The target is a YwqJ-related putative deaminase from Streptomyces.

Target sequence: MHNCGVTTAARAEADVASQVRPPKARPAVAEALQLPSGQIYSSPSIRGTPPVLHPIVQDILDAIPTSERGVGHGSCGLAVCVSRALTEGHNPTGSSAAAVIIRGSTDNSMHGFPVGPCNSCVALEDAFDLDFVTAR

Starting minibinder sequence: MKKKLTEKEKEKKEKEYAEILVKALEEDDFETFKKEARKIVDDMSNYADFGVSILYALLRKYFPKSPEKRELRRKAYSFLYELYNQ

Here is the predicted structure of the unmutated complex.
């Protein structure tokens, strides 16, 4: 079992998102952020209209060259979590983070499986010195 | 009042800002870093293409992680966040 706190939060978010129908509306990844204080944020990736992000987060993401951007650039759950923390007046530097796969059934063997950061998440990991928990 | 920059002009300003901030951090001079960051924020207010928050991206690009500078780098990012909120 890896970091139970932040990974468990990401899995709980994934369990909620797994219920979304139709499948094309369902987010693919759920993410969580745990501040050094212990406070936790979680969010699935955002389908449809990109979320409004905190200006610090948006500028970090905008600096990624277009050729290096992954699918869902600007809409990942970690960007939402970091944005929430910043908006609430917290400094997310040094937080831990986790990401897990969402499937349409919690019994699916890939559901809740840890994944590494996408390029957007790597940029946020770098800028805020996040400790990204990955699968072994 | 705010000027728009070409991509070349924007890149030049970004490099100038980064050189100032990175030099202070390379010299372990956090007080100079803070002073220069405030000046850069003031200068940024003259241009439409910059927000105060872009300083995070500049440090990410021009002051990469290293074990010996990790704590200084954290302090720098924390200060930029505080500066953004003033």
């Amino acid at each position: 079992m890896h970091n139970c706190g932040v990974t468990t939060a990401a899995r709980a978010e994934a369990d909620v998102a797994s219920q979304v129908r139709p499948p094309k509306a369902r987010p693919a990844v759920a993410e969580a952020l745990q501040l050094p204080s212990g406070q936790i944020y979680s969010s699935p990736s955002i389908r449809g209209t990109p979320p409004v992000l905190h200006p610090i987060v948006q500028d970090i993401l905008d600096a990624i060259p277009t050729s290096e951007r992954g699918v869902g650039h600007g809409s990942c759950g970690l960007a939402v979590c970091v944005s929430r923390a910043l908006t609430e007046g917290h400094n997310p530097t040094g937080s831990s983070a986790a990401a897990v796969i969402i499937r349409g059934s919690t019994d699916n063997s890939m559901h809740g499986f840890p994944v590494g950061p996408c390029n957007s998440c790597v940029a946020l990991e770098d800028a805020f010195d996040l400790d990204f928990v990955t699968a072994r | 009042m705010k000027k728009k920059l070409t991509e070349k002009e924007k890149e030049k300003k970004e490099k100038e800002y980064a050189e100032i901030l990175v030099k202070a951090l390379e010299e372990d001079d956090f007080e100079t870093f803070k002073k220069e960051a405030r000046k850069i924020v003031d200068d940024m207010s003259n241009y439409a293409d910059f927000g105060v928050s872009i300083l995070y991206a500049l440090l990410r690009k021009y002051f990469p992680k290293s074990p010996e500078k990790r704590e200084l780098r954290r302090k720098a990012y924390s200060f930029l966040y505080e500066l953004y909120n003033q």

All structures and binding effects described here are computed, not measured.

Problem: The starting binder has no reliable placement on the target, so its contacts are unknown. What happens on swapping its serine 53 to glycine, arginine 60 to alanine and tyrosine 81 to phenylalanine?

Solution: The combination is predicted to be beneficial and becomes the current lead. In binder helix 3, Gly53 makes a backbone hydrogen bond to target Asp59, and Ala60 rests against target Asp126. In helix 4, Phe81 lies against target Leu86, Gly89, His90 and Asn91. Smaller side chains may let the helices approach the target, though no swap can be credited alone.

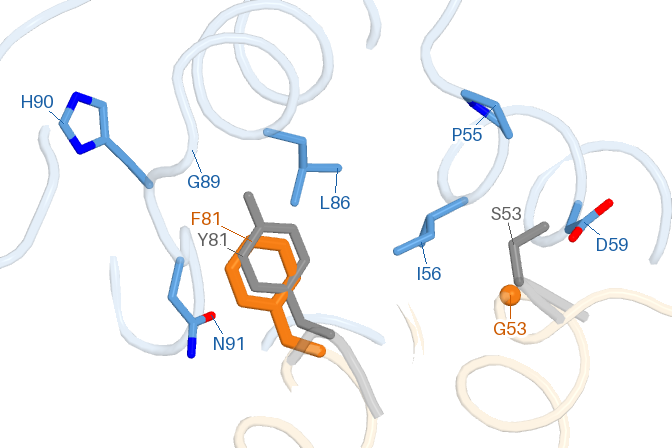
Tyrosine 81 to phenylalanine and serine 53 to glycine, with old side chains gray, new ones orange, and target residues including Asp59, Leu86 and His90 blue. These views use one predicted model apiece and draw its polar contacts as dashes; the text follows the consensus of the predictions, so the two can differ.

Problem: Binder loop residue Phe50 has no steady contact, while Ser78 in helix 4 hydrogen-bonds to target Asn91. What follows from phenylalanine 50 to arginine and serine 78 to asparagine?

Solution: Computed binding goes up sharply, making this the current lead. Asn78 keeps the bond, and Arg50 only grazes target Asp59. Binder Ala60 gains packing with target Ala127, and binder Tyr77 with target Asp129, while some polar contacts disappear, including the Gly53 bond. Asparagine's longer reach may seat the helix better, or arginine may suit the acidic surface.

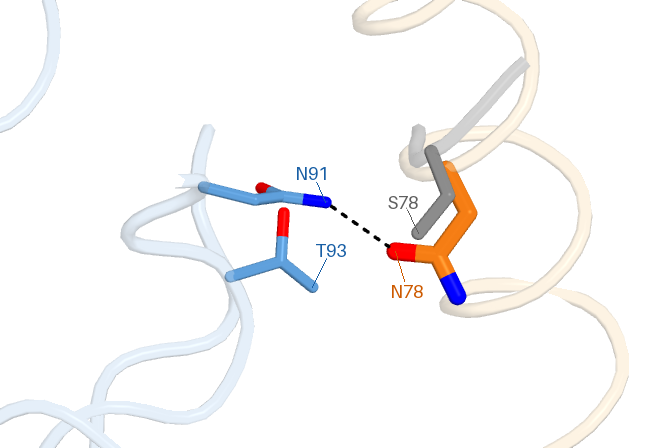
Serine 78 to asparagine, beside target Asn91 and Thr93.

Problem: Tyr56 in binder helix 3 nestles among target Ile56, Ile60, Ala127 and Phe128, and Asn78 bonds to target Asn91. How do tyrosine 56 to phenylalanine and asparagine 78 to aspartate fare?

Solution: They are predicted to be strongly deleterious. Phe56 loses target Ala127, Asp78 keeps its hydrogen bond, and binder Ala60 and Lys65 stop packing against target Asp126. The missing hydroxyl may loosen the fit, or a new negative charge may be costly at an already acidic interface.

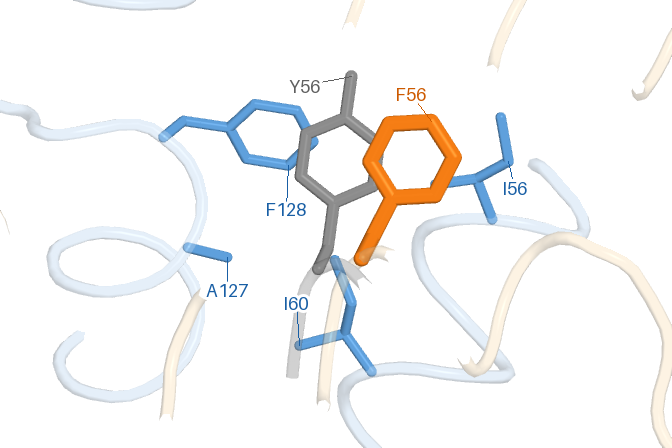
Tyrosine 56 to phenylalanine, among target Ile56, Ile60, Ala127 and Phe128.

Problem: Binder Ala60 touches target Asp126 and Ala127, Arg74 in helix 4 meets target Thr93 and forms a salt bridge with target Asp129, and Asn78 bonds to target Asn91. What about alanine 60 to histidine, arginine 74 to serine and asparagine 78 to leucine?

Solution: This candidate is a much poorer predicted binder, with no dependable docked arrangement. Crowding at position 60 and the removal of a charge pair and a hydrogen bond could all contribute.

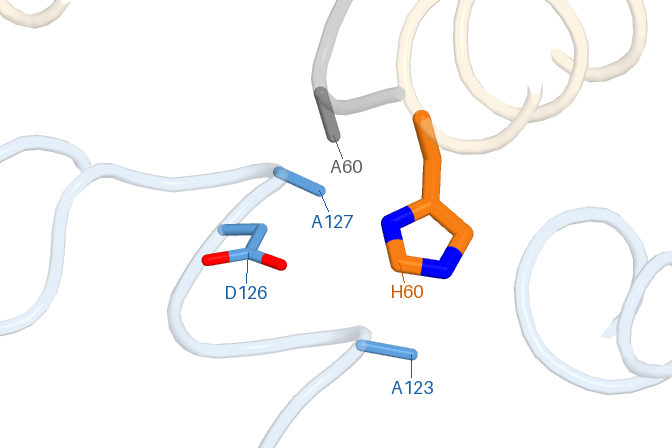
Alanine 60 to histidine, near target Ala123, Asp126 and Ala127.

Problem: Binder Tyr56 covers the hydrophobic patch around target Phe128, and Arg73 in helix 4 forms a salt bridge with target Asp129. What do tyrosine 56 to phenylalanine and arginine 73 to histidine do?

Solution: Computed binding drops steeply, and the complex cannot be modelled with confidence. Histidine, shorter and mostly uncharged, probably cannot replace the salt bridge, although the lost tyrosine hydroxyl is again a suspect.

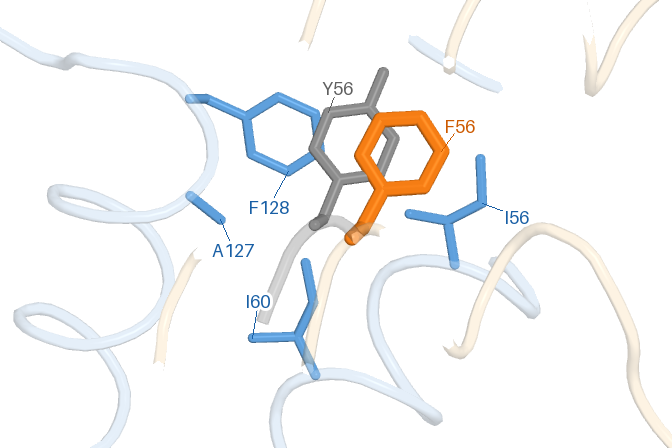
Tyrosine 56 to phenylalanine, facing target Ile56, Ile60, Ala127 and Phe128.

Problem: Ile54 in binder helix 3 leans on target Asp59. In helix 4, Arg70 pairs with target Asp129, and Tyr84 lies against target His54 and Ile56. What comes of isoleucine 54 to alanine, arginine 70 to tyrosine and tyrosine 84 to histidine?

Solution: The set is predicted to be damaging. His84 retains both neighbours, but Ala54 and Tyr70 scarcely reach theirs. Reduced packing and the missing salt bridge plausibly outweigh a new hydrogen bond from binder Arg73 to the backbone of target Asp126.

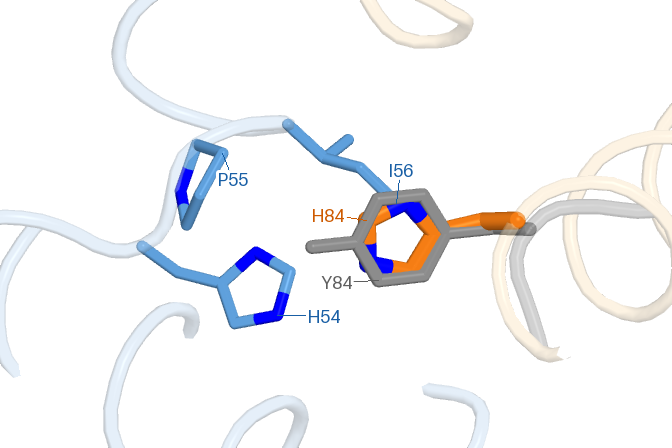
Tyrosine 84 to histidine, beside target His54, Pro55 and Ile56.

Problem: Binder Ala60 meets target Asp126 and Ala127, Arg70 pairs with target Asp129, and Tyr84 touches target His54 and Ile56. How does the current lead respond to alanine 60 to isoleucine, arginine 70 to tyrosine and tyrosine 84 to isoleucine?

Solution: Predicted binding falls a long way, leaving no trustworthy placement. Branched isoleucine may be too bulky at position 60 and a poor substitute for a flat ring at 84, while tyrosine lacks arginine's charge.

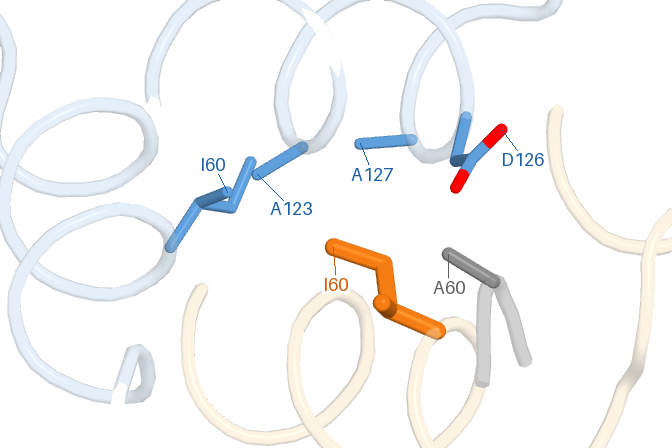
Alanine 60 to isoleucine, near target Ile60, Ala123, Asp126 and Ala127.

Problem: Binder Arg73 pairs with target Asp129, and Asn78 bonds to target Asn91. What is the effect of arginine 73 to asparagine with asparagine 78 to methionine?

Solution: The pair is predicted to be severely damaging, and no clear binding mode emerges. A likely cause is that asparagine cannot form a salt bridge and methionine lacks the hydrogen-bonding amide.

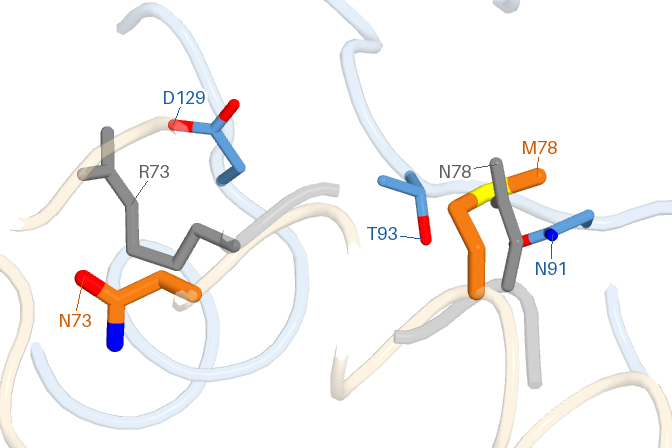
Asparagine 78 to methionine and arginine 73 to asparagine, with target Asn91, Thr93 and Asp129.

Problem: In binder helix 3, Val52 brushes target Ile56 and Ile54 rests on target Asp59. Tyr77 in helix 4 touches target Thr93, Ala127 and Asp129 and bonds to the backbone of target Asp126. What results from valine 52 to tyrosine, isoleucine 54 to leucine and tyrosine 77 to histidine?

Solution: The candidate is a poorer predicted binder. Tyr52 and Leu54 only skim target Asp59. His77 keeps its packing partners and moves its bond to the backbone of target Ala127, while binder Tyr84 gains a bond to target His54. Looser packing at position 54 may matter, but the contacts offer no clear explanation.

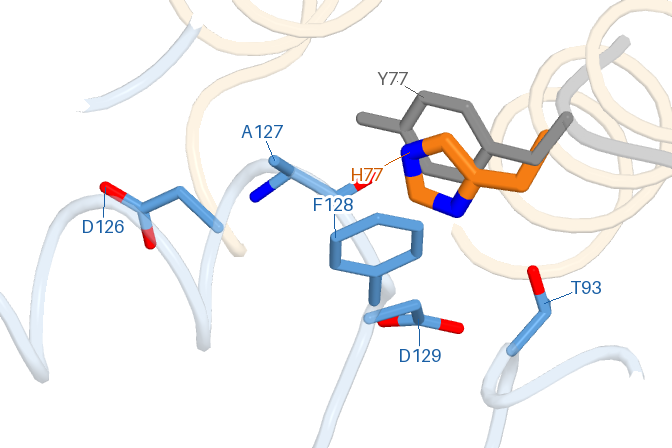
Tyrosine 77 to histidine, among target Thr93, Asp126, Ala127 and Asp129.

Problem: Binder Arg70 forms a salt bridge with target Asp129, and Asn78 bonds to target Asn91. Where do arginine 70 to tyrosine and asparagine 78 to alanine take the design?

Solution: Computed binding goes far down, and the binder's position becomes uncertain. Neither replacement can reproduce the original interaction, which probably leaves helix 4 poorly anchored.

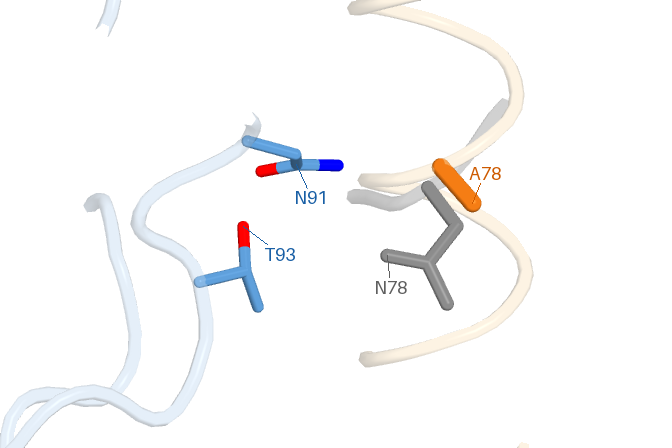
Asparagine 78 to alanine, beside target Asn91 and Thr93.

Problem: Ala57 in binder helix 3 just reaches target Ile60 and Ala63, and loop residue Lys65 lies against target Asp126. What happens with alanine 57 to isoleucine and lysine 65 to tryptophan?

Solution: These swaps are predicted to be highly deleterious. Ile57 now packs against both neighbours, but Trp65 merely grazes target Asp129. Binder Ile54, Tyr56 and Arg74 lose packing with target Asp59, Ile60 and Asp129, respectively. Added bulk may displace the surrounding side chains, and losing lysine's charge may also hurt.

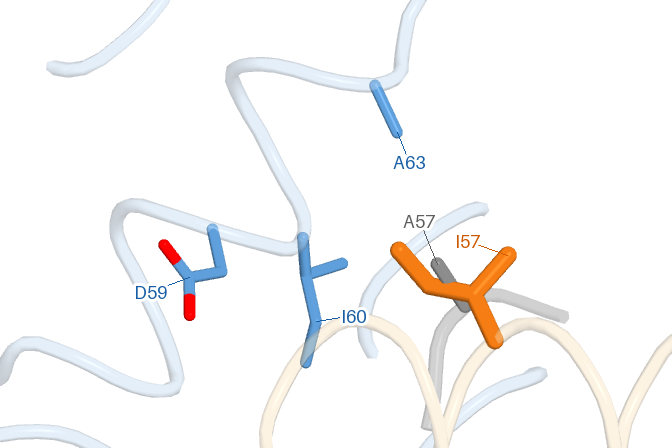
Alanine 57 to isoleucine, facing target Asp59, Ile60 and Ala63.

Problem: Binder Lys65 touches target Asp126, and Asn78 bonds to target Asn91. How about lysine 65 to aspartate and asparagine 78 to glutamate?

Solution: The result is a far poorer predicted binder without a credible docked structure. Both swaps add negative charge, and repulsion between binder Asp65 and target Asp126 is one plausible cause.

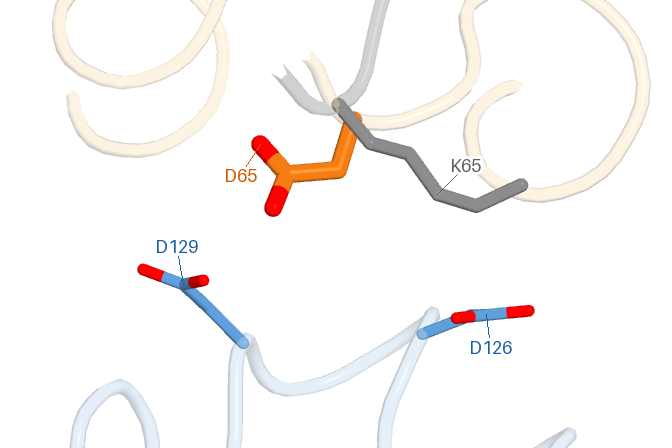
Lysine 65 to aspartate, near target Asp126 and Asp129.

Problem: Binder Ile54 contacts target Asp59, while Phe81 lies on target Leu86, His90 and Asn91. What follows from isoleucine 54 to valine and phenylalanine 81 to aspartate?

Solution: There is a large fall in computed binding, and the model finds no reliable complex. Valine is a modest trim, so the likelier cause is exchanging a broad nonpolar ring for a small charged group that prefers water.

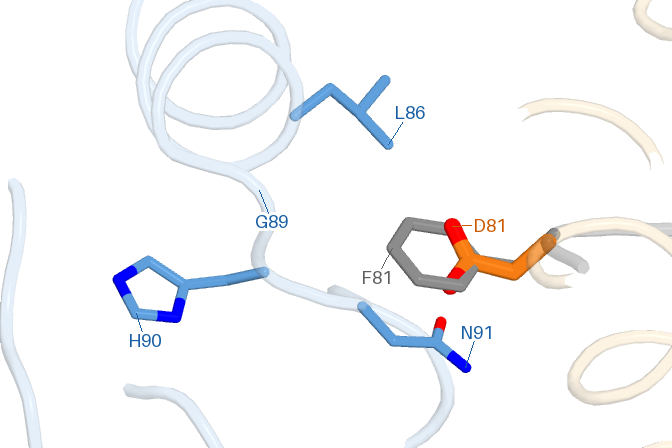
Phenylalanine 81 to aspartate, with target Leu86, Gly89, His90 and Asn91.

Problem: With binder Lys65 against target Asp126 and Phe81 against target Leu86, His90 and Asn91, what do lysine 65 to asparagine and phenylalanine 81 to asparagine bring?

Solution: They are predicted to be very damaging, with no settled placement. Even an uncharged polar group may be unable to replace the ring's packing, though the loss of lysine clouds that reading.

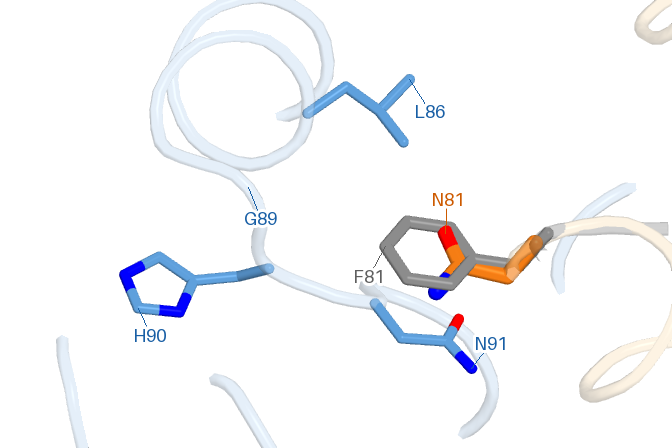
Phenylalanine 81 to asparagine, beside target Leu86, Gly89, His90 and Asn91.

Problem: Binder Ala60 and Lys65 both touch target Asp126, and Ala60 also meets target Ala127. How does a candidate with alanine 60 to histidine and lysine 65 to histidine compare?

Solution: It is a much poorer predicted binder. Both histidines hydrogen-bond to target Asp126, and His60 trades target Ala127 for Ala123. Binder Arg73 moves its salt bridge from target Asp129 to Asp126. The new bonds may not repay the cost of crowding that aspartate and stripping away its water.

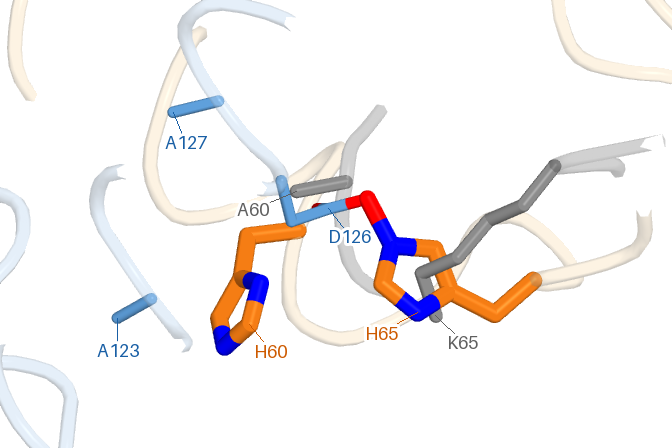
Alanine 60 to histidine and lysine 65 to histidine, near target Ala123, Asp126 and Ala127.

Problem: Binder Arg73 pairs with target Asp129, and Phe81 covers target Leu86, His90 and Asn91. What is expected of arginine 73 to glutamine and phenylalanine 81 to arginine?

Solution: Computed binding declines sharply, and the docking is too uncertain to assign contacts. Glutamine gives up the charge pair, while flexible, charged arginine probably suits the surface around target Leu86 less well than an aromatic ring.

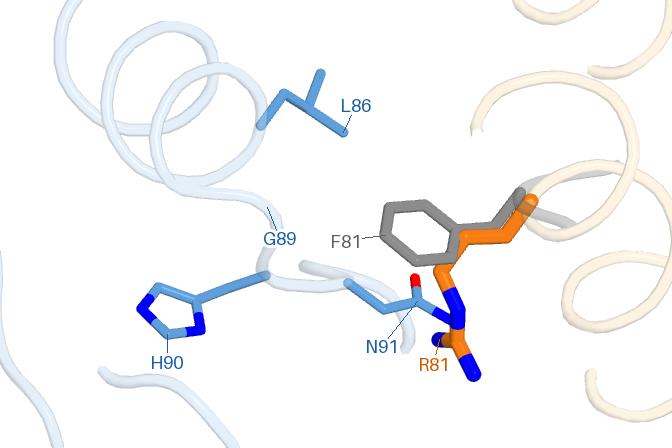
Phenylalanine 81 to arginine, overlaid on the current lead's pose, with target Leu86, Gly89, His90 and Asn91.

Problem: Binder Tyr77 touches target Thr93, Ala127 and Asp129 and bonds to the backbone of target Asp126, while Phe81 meets target Leu86, His90 and Asn91. What if the swaps are tyrosine 77 to phenylalanine and phenylalanine 81 to tyrosine?

Solution: The exchange is predicted to be deleterious. Phe77 retains only target Ala127. Tyr81 keeps the packing and adds bonds to the backbone of target Gly89 and His90. Elsewhere, binder Ala60 loses target Ala127, and binder Arg73 switches from target Asp129 to Asp126. That rearrangement, or the cost of burying a hydroxyl, may outweigh the added bonds.

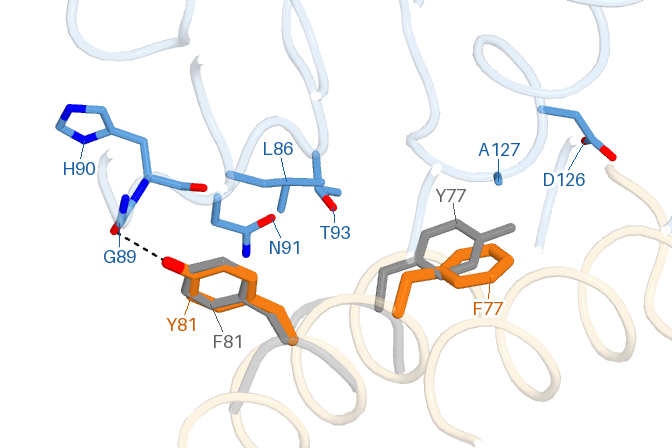
Phenylalanine 81 to tyrosine and tyrosine 77 to phenylalanine, with target residues including Leu86, Gly89, His90, Thr93 and Ala127.

Problem: Binder loop residue Ala48 has no lasting contact, whereas Ala60 sits against target Asp126 and Ala127. What comes of alanine 48 to glutamate and alanine 60 to glutamate?

Solution: Predicted binding goes down greatly, and no convincing complex forms in the model. Glu60 would put both bulk and negative charge beside target Asp126, making it the more likely cause.

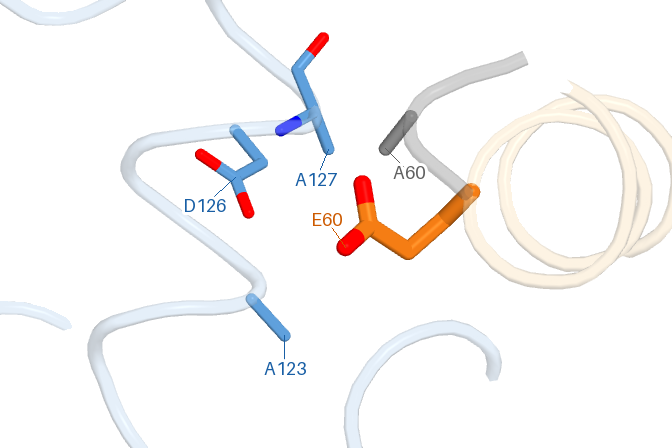
Alanine 60 to glutamate, facing target Ala123, Asp126 and Ala127.

Problem: Thr32 in binder helix 2 has no consistent target contact. Binder Tyr77 lies against target Thr93, Ala127 and Asp129 and bonds to the backbone of target Asp126. How do threonine 32 to leucine and tyrosine 77 to alanine fare?

Solution: The pair is predicted to be advantageous and becomes the current lead. Leu32 makes no steady contact either, and Ala77 touches only target Thr93. However, binder Ala57 gains packing with target Ile60, binder Asn78 reaches target Thr93, and binder Lys65 forms a salt bridge with target Asp126. Removing the ring, which histidine and phenylalanine did not do, may let the neighbours settle closer. Leucine could also stabilize the binder's fold, and the two effects cannot be separated.

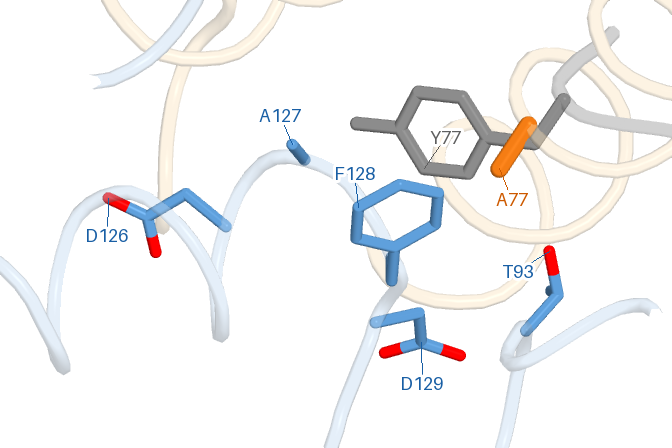
Tyrosine 77 to alanine, among target Thr93, Asp126, Ala127 and Asp129.

This last candidate is the best overall and a far better predicted binder than the start, with a confidently modelled interface. It carries forward Leu32, Arg50, Gly53, Ala60, Ala77, Asn78 and Phe81.

Final sequence: MKKKLTEKEKEKKEKEYAEILVKALEEDDFELFKKEARKIVDDMSNYADRGVGILYALLAKYFPKSPEKRELRRKAANFLFELYNQ

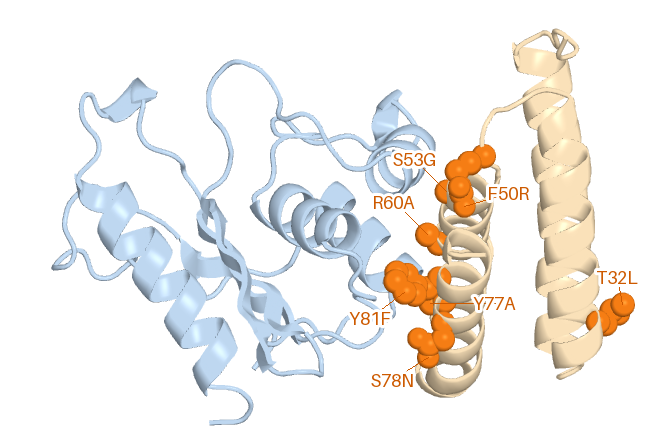
The whole final complex, with the target pale blue, the binder pale orange and the side chains that differ from the start as orange spheres.

The predictions favor a binder that presents helices 3 and 4 with aromatic rings at particular spots: Tyr56 on target Ile56, Ile60, Ala127 and Phe128; Phe81 on target Leu86, His90 and Asn91; and Tyr84 on target His54 and Ile56. They also favor isoleucine at binder position 54, against target Asp59, and small side chains at 57, 60 and 77, where alanine seems to allow a close approach.

For the polar contacts, the predictions favor a neutral amide at binder position 78 to bond with target Asn91, and positive charges facing the target's aspartates, with Lys65 at target Asp126 and Arg70 and Arg74 at target Asp129. Nearby binder Arg73 also looks worth keeping. Because the swaps come in groups, each preference is an inference. Taken together, the predictions argue against bulk at binder positions 57 and 60, acidic residues at 60, 65 and 78, removing the hydroxyl at 56 or the ring at 81, and adding hydrogen bonds at the expense of the surrounding fit.